# A tryptophan-lined face of PilT and the helices that meet it

A large tryptophan side chain stands out on the target surface studied here, a face of the twitching motility protein PilT from bacteria. Around it lie small residues, a few greasy ones and several positive charges. A minibinder of 64 residues covers this face with its second and third helices. Structures and outcomes alike are computed, not measured: each effect on binding is read from how a structure prediction model scores the interface.

Target sequence: MRLLVDSHVLLWWLEGGPGLSPAAFEAMADGANELFLSAASVWELSIKQSVGKLRVDVDLRAHAGEQGFTELPVTGAHASVVRDLPFHHKDPFDRMLVAQARVEGLTLVTADPALRAYDVAILPATG

Starting binder sequence: MSEAEKVLAEVLELAKTTEDPDELTEKIWDLVTERLGKSYDDEALVQLAFQFMLIGAKEWLKSH

Co-folded model of the target and the binder:
Amino acid sequence: MRLLVDSHVLLWWLEGGPGLSPAAFEAMADGANELFLSAASVWELSIKQSVGKLRVDVDLRAHAGEQGFTELPVTGAHASVVRDLPFHHKDPFDRMLVAQARVEGLTLVTADPALRAYDVAILPATG
Amino acid sequence: MSEAEKVLAEVLELAKTTEDPDELTEKIWDLVTERLGKSYDDEALVQLAFQFMLIGAKEWLKSH
């Protein structure tokens, strides 16, 4: 599988996985699977740090790279799909991840049940 | 004053008046995409929205 993680899933994984379901953990630990981190998630984490919602001691981009994540840039194709997504969910970062998963053929790893309203492959991160 | 400069001024005002920073990022997205959507291609528009969200977050912290 080609797995695109949201920001919460990234943080849980970098902490050793205690928040992740057994299925999500096993999929992310499986060396046959590819792990992707969106540039949109990098923006989201930077914004959360700036408002004081996230306190971390490490460079999250660098640490994700060391753990084998491929960084996925935001392209015009991704942005065009975001524009046309139905408004099941208003979070712009989650909408970008849905768009990227559609365009790139990725499975989105997320705990957010609202994203199941979109026509994308989802691996539930919890439960 | 350019439309982008007017929108940035509104972003800073939203940061001062919006209590929930998650709501702030949603408001900034809507403002940027609605006001600047005809002036920028889709990729540039998204990058600008994310940049304005970061600027807004820094202002929010000063105000809250």

The tryptophan is the target's Trp43. In the starting model, the binder's Phe50, Gln51 and Leu54 rest against it. Elsewhere, the binder's Asp42 and Glu43 face the target's helix from Gly76 to Arg83, Trp29 covers Val82 and Pro92, and Trp60 reaches Val51. Each round below changes one binder residue in the current lead, the best design so far.

## Trp43 and the helix that begins near Gly76

The first round places glutamate in place of Phe50, on the binder's third helix. The mutant underperforms in silico by a wide margin, and the starting design remains the current lead. Phe50 lies against the target's Ala40, Trp43 and Phe93; with glutamate, the model settles on no reliable placement. A likely reason is that a negative charge is poorly suited to such a greasy surface.

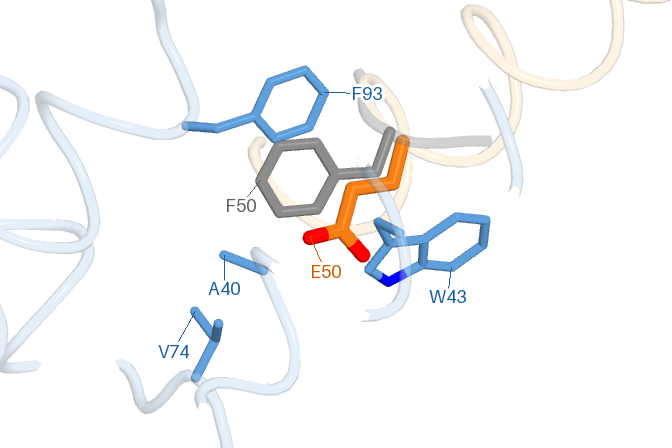
Glutamate in place of Phe50, laid onto the earlier design's pose, with the old side chain gray, the new one orange and the target's Ala40, Trp43, Val74 and Phe93 blue. Only one of the repeated predictions is pictured each time, with dashes for its possible hydrogen bonds; the text follows the consensus of the predictions, so the two can differ.

The second round turns to Glu43, also on helix 3, with threonine in place of Glu43. Predicted affinity is far lower, so the mutation is dropped. The glutamate side chain hydrogen-bonds to the backbone of the target's Gly76 and touches Thr75. The threonine variant has no dependable modelled pose, perhaps because its side chain is shorter and uncharged.

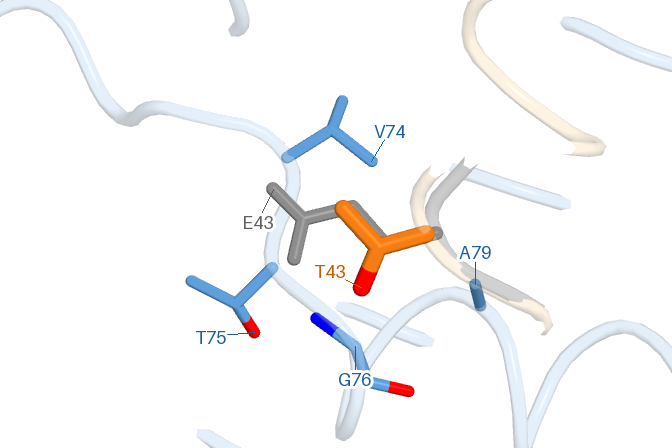
Threonine in place of Glu43, laid onto the earlier design's pose, near the target's Val74, Thr75, Gly76 and Ala79.

The third round returns to the aromatic position, with valine in place of Phe50. This variant is predicted to bind much more weakly, and the lead is unchanged. Valine is hydrophobic, yet the model cannot place the complex with confidence. Size may be the difference: valine is much smaller than phenylalanine and has less surface to offer the target's Trp43 and Phe93.

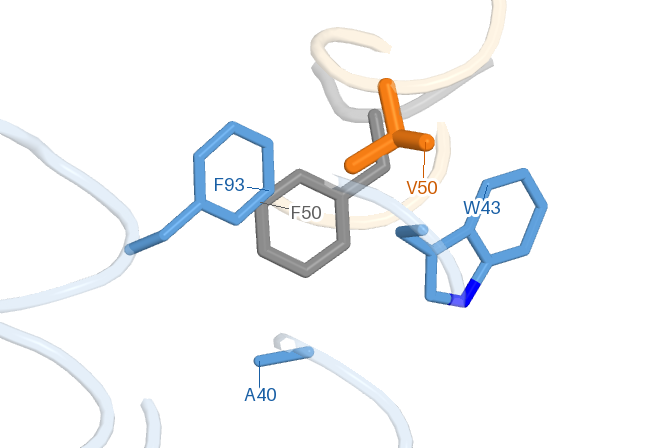
Valine in place of Phe50, near the target's Ala40, Trp43 and Phe93.

Round four tests tyrosine in place of Asp42, next to Glu43 on helix 3. The mutant underperforms in silico, plainly though not drastically, and is not kept. Asp42 forms a salt bridge with the target's Arg83, hydrogen-bonds to Ser80 and touches Ala79. Tyrosine still rests on Ala79 and Arg83, but the salt bridge and the hydrogen bond are gone. Losing the negative charge probably costs more than the added bulk returns.

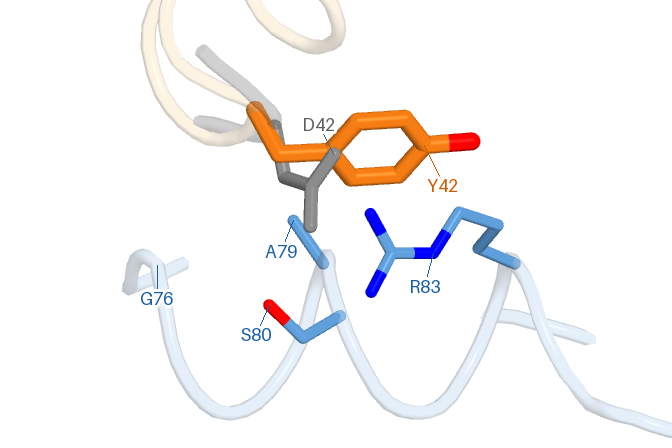
Tyrosine in place of Asp42, near the target's Gly76, Ala79, Ser80 and Arg83.

In round five, aspartate in place of Glu43 keeps the charge and shortens the side chain. Predicted affinity drops sharply all the same, and the lead stands. The contacts glutamate makes with the target's Thr75 and Gly76 cannot be traced in the variant, whose pose is unreliable. Since the charge is retained, length is the likelier problem here.

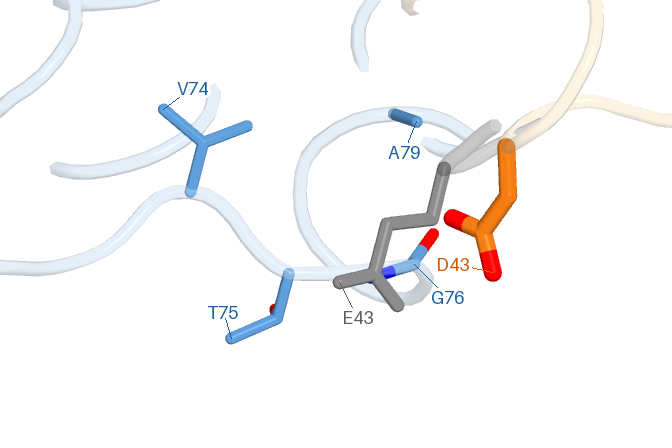
Aspartate in place of Glu43, near the target's Val74, Thr75, Gly76 and Ala79.

Round six puts leucine in place of Asp42. It is predicted to bind far more weakly than the lead, which is retained. Leucine still covers the target's Ala79 and Ser80, but it cannot replace the salt bridge to Arg83 or the hydrogen bond to Ser80. The neighboring Glu43 also loses its hydrogen bond and its contact with Gly76. An uncharged, greasy side chain seems a poor partner for this polar, positively charged spot.

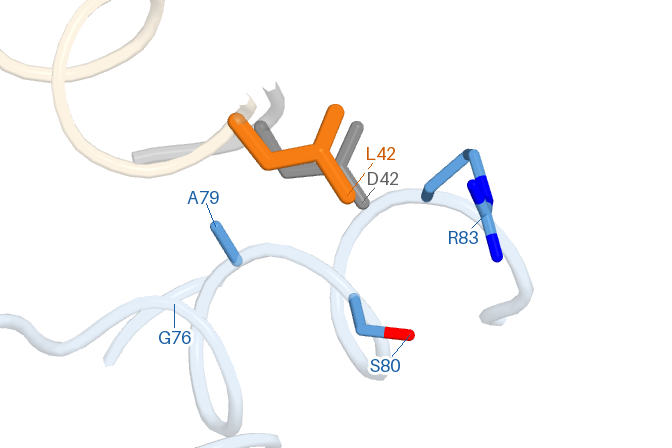
Leucine in place of Asp42, near the target's Gly76, Ala79, Ser80 and Arg83.

Round seven comes back to Phe50, this time with methionine in place of it. The two designs are level in silico, and with no gain to carry forward the phenylalanine stays. Methionine keeps the contacts with the target's Trp43 and Phe93 and gives up the one with Ala40. A long, flexible hydrophobic side chain can apparently stand in for the aromatic ring.

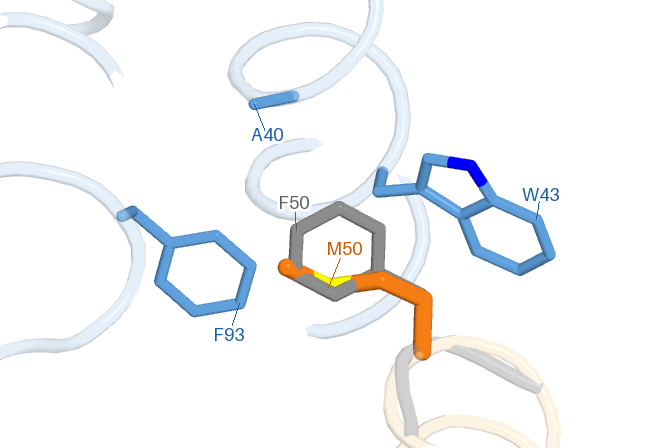
Methionine in place of Phe50, near the target's Ala40, Trp43 and Phe93.

## Across Trp43 to Pro92

One position along helix 3, round eight introduces tyrosine in place of Gln51. Predicted affinity is much lower, and the mutation is set aside. Gln51 lies against the target's Trp43. An aromatic partner for a tryptophan sounds attractive, yet the variant yields no trustworthy pose. The larger ring may simply be too bulky for this position.

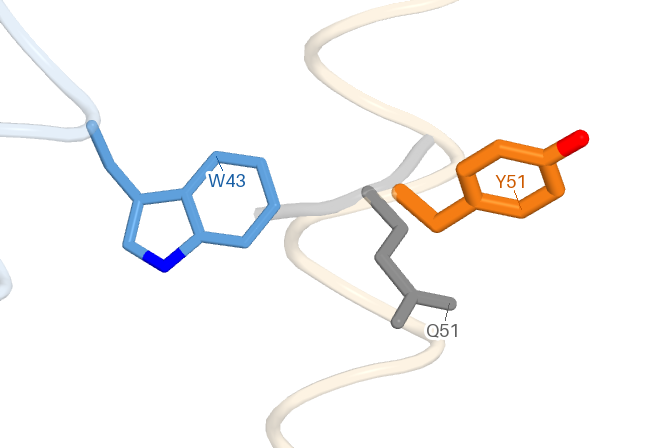
Tyrosine in place of Gln51, laid onto the earlier design's pose, near the target's Trp43.

Round nine moves to helix 2, with methionine in place of Trp29. The variant falls far behind the lead in silico and is not adopted. Trp29 spreads over the target's Val82 and Pro92, contacts that the model no longer supports with any certainty. Methionine is hydrophobic too, so the loss probably reflects the tryptophan's greater size and flat aromatic surface.

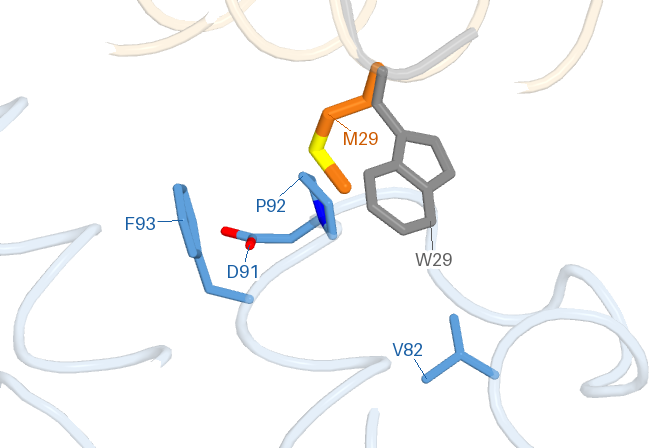
Methionine in place of Trp29, laid onto the earlier design's pose, near the target's Val82, Asp91, Pro92 and Phe93.

## Arg83 and the patch between Ala79 and Met96

Round ten works further along helix 2, with glutamate in place of Thr33. This mutant outperforms its parent in silico, by a clear step, and becomes the current lead. Thr33 has no steady contact with the target, whereas Glu33 forms a salt bridge with Arg83. The added negative charge opposite a positive one is the natural explanation, and Asp42 keeps its own place beside the same arginine.

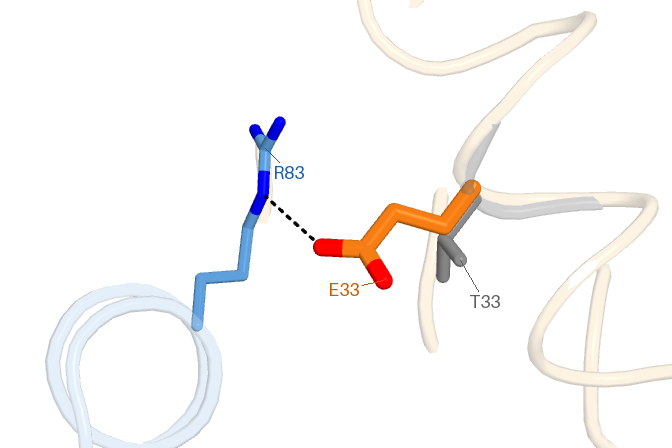
Glutamate in place of Thr33, near the target's Arg83.

With Glu33 now in the lead, round eleven tries threonine in place of Val46 on helix 3. The variant is predicted to bind more weakly, and valine is retained. Val46 sits on the target's Ala79 and Met96; threonine only grazes them, along with Val74. Its more polar side chain may suit this hydrophobic patch less well.

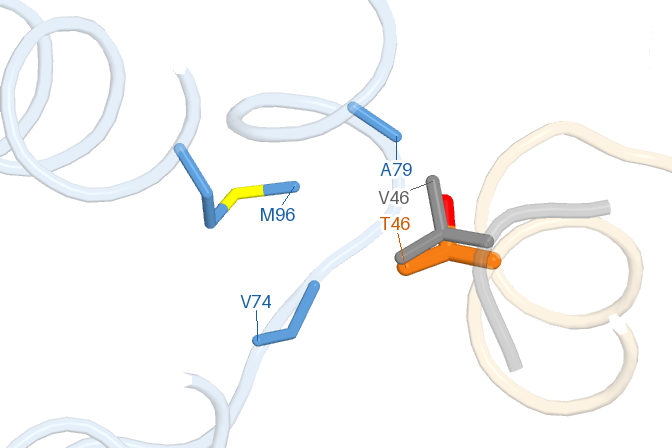
Threonine in place of Val46, near the target's Val74, Ala79 and Met96.

Round twelve trims helix 2, with alanine in place of Thr25. Predicted affinity falls steeply, and the lead does not change. This is surprising, because Thr25 makes only light contact with the target's Ile47, Pro92 and Phe93. The alanine variant has no secure pose, and those slight contacts do not account for so large a loss.

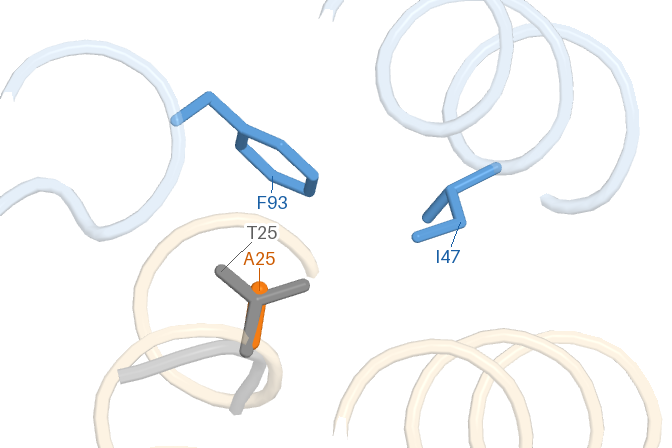
Alanine in place of Thr25, near the target's Ile47 and Phe93.

## The Val51 end and a return to Ala79

Round thirteen goes to the far end of helix 3, with lysine in place of Leu61. The mutant is predicted to bind more tightly, a clear gain, and it replaces the lead, which now carries Glu33 and Lys61. Leu61 only brushes the target's Ser50 and Val51, while Lys61 rests firmly on Val51. Lysine's long carbon chain can plausibly cover a valine while its charged end stays in water.

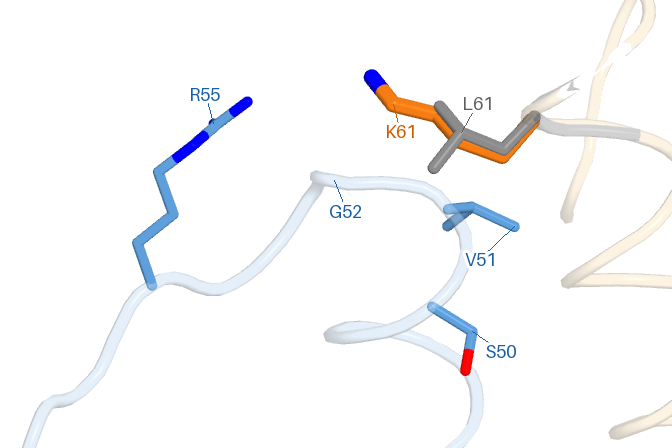
Lysine in place of Leu61, near the target's Ser50, Val51, Gly52 and Arg55.

In this new background, round fourteen repeats threonine in place of Val46. This time the variant and the lead are effectively tied, and valine is kept. The contacts are the same as before: valine sits on the target's Ala79 and Met96, and threonine lightly touches those two and Val74. The contacts do not show why the earlier penalty disappears, so any preference for valine is uncertain.

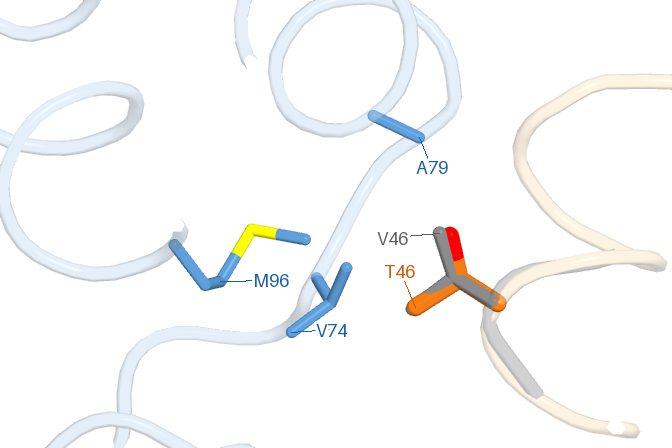
Threonine in place of Val46, tested in the lead that carries Lys61, near the target's Val74, Ala79 and Met96.

Round fifteen places alanine in place of Glu43. The mutant underperforms in silico by a large margin and goes no further. Alanine only skims the target's Thr75, Gly76 and Ala79, and the hydrogen bond to Gly76 is absent. Nearby, Asp42 also loses its contact with Ser80. Removing both the length and the charge of glutamate probably leaves too little to hold this edge.

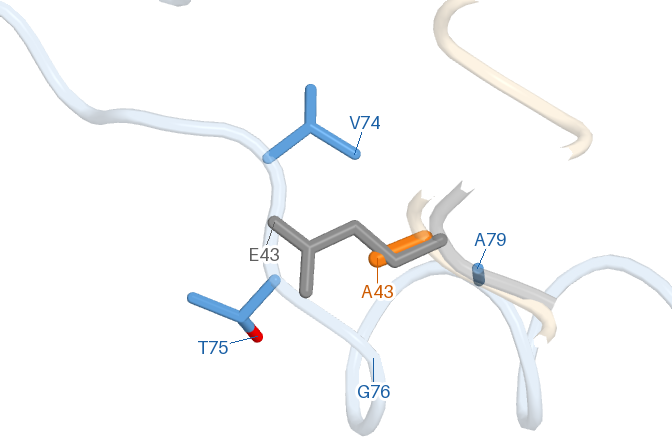
Alanine in place of Glu43, near the target's Val74, Thr75, Gly76 and Ala79.

Round sixteen puts alanine in place of Lys58, on helix 3. Predicted affinity is lower, and lysine remains in the lead. Both side chains do no more than graze the target's Ser50, so the modelled contacts offer no explanation for the drop.

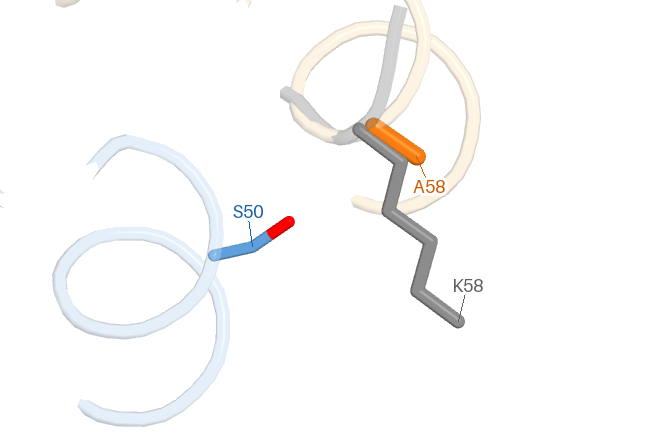
Alanine in place of Lys58, near the target's Ser50.

## Trp43, Val51 and Lys90

Round seventeen revisits Gln51, with methionine in place of it. The variant is predicted to bind far more weakly, and glutamine stays. Its contact with the target's Trp43 has no reliable counterpart in the mutant. Methionine is close to glutamine in size, so the missing polar group is a reasonable suspect.

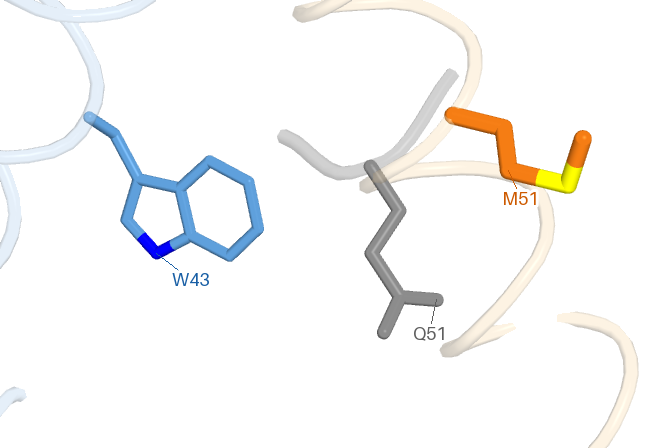
Methionine in place of Gln51, laid onto the earlier design's pose, near the target's Trp43.

Round eighteen removes an aromatic side chain, with alanine in place of Trp60 on helix 3. Computed binding collapses relative to the lead, which is kept. Trp60 covers the target's Val51, and without it the model finds no convincing pose. Alanine is probably too small to fill the space a tryptophan occupies.

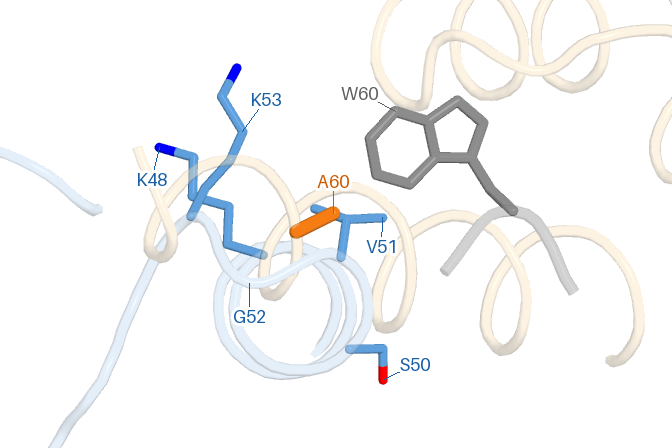
Alanine in place of Trp60, laid onto the earlier design's pose, near the target's Lys48, Ser50, Val51, Gly52 and Lys53.

Round nineteen tests methionine in place of Glu26, on helix 2. Predicted affinity is essentially unchanged, and glutamate is retained. Both side chains rest on the target's Lys90. The glutamate forms no salt bridge there in the model, which may be why its charge can be given up at little cost.

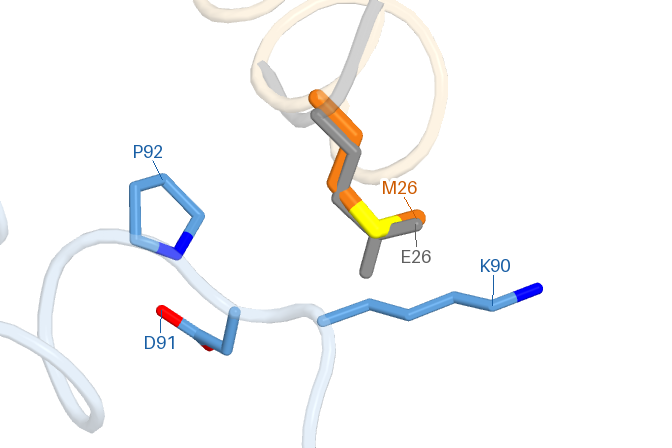
Methionine in place of Glu26, near the target's Lys90, Asp91 and Pro92.

## The resulting interface

The best design overall is the lead from round thirteen, with glutamate at position 33 and lysine at position 61. It outperforms the starting design in silico by a wide margin, and its predicted interface is confident.

Final binder sequence: MSEAEKVLAEVLELAKTTEDPDELTEKIWDLVEERLGKSYDDEALVQLAFQFMLIGAKEWKKSH

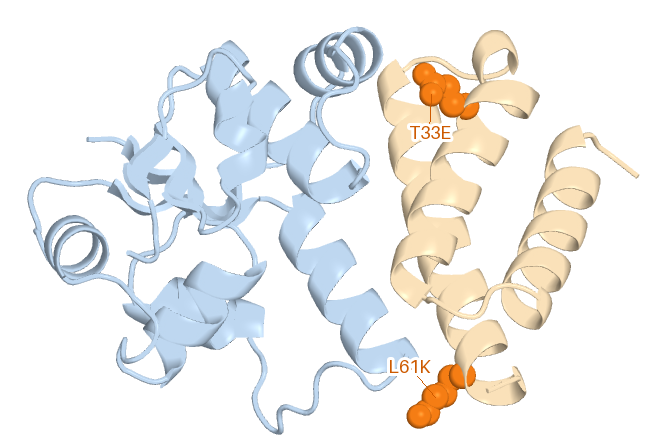
The whole final complex, with the target in pale blue, the binder in pale orange and the side chains that differ from the start, Glu33 and Lys61, as orange spheres.

## What this target wants from a binder

Around the target's Trp43 and Phe93, the predictions favor a large hydrophobic side chain at binder position 50. Phenylalanine and methionine do equally well, while valine and glutamate fail. Position 51, also against Trp43, favors glutamine over both tyrosine and methionine.

Along the helix from Gly76 to Arg83, acidic side chains matter most. Position 43 favors glutamate in particular: aspartate, threonine and alanine all lose heavily. Position 42 favors aspartate over tyrosine and, more strongly, over leucine. Glutamate at position 33 adds a second predicted salt bridge to Arg83.

At the edges, the predictions favor keeping the tryptophans at positions 29 and 60, which cover Val82 with Pro92, and Val51. Lysine at position 61 is favored over leucine beside Val51. Position 46 tolerates threonine in one background but not clearly in the other, and position 26 accepts glutamate or methionine. Thr25 and Lys58 are best left alone, although their contacts do not show why.

What the predictions advise against is charge facing Trp43 at position 50, greasy replacements for the acids near Arg83, and trimming the large side chains that cover the hydrophobic patches.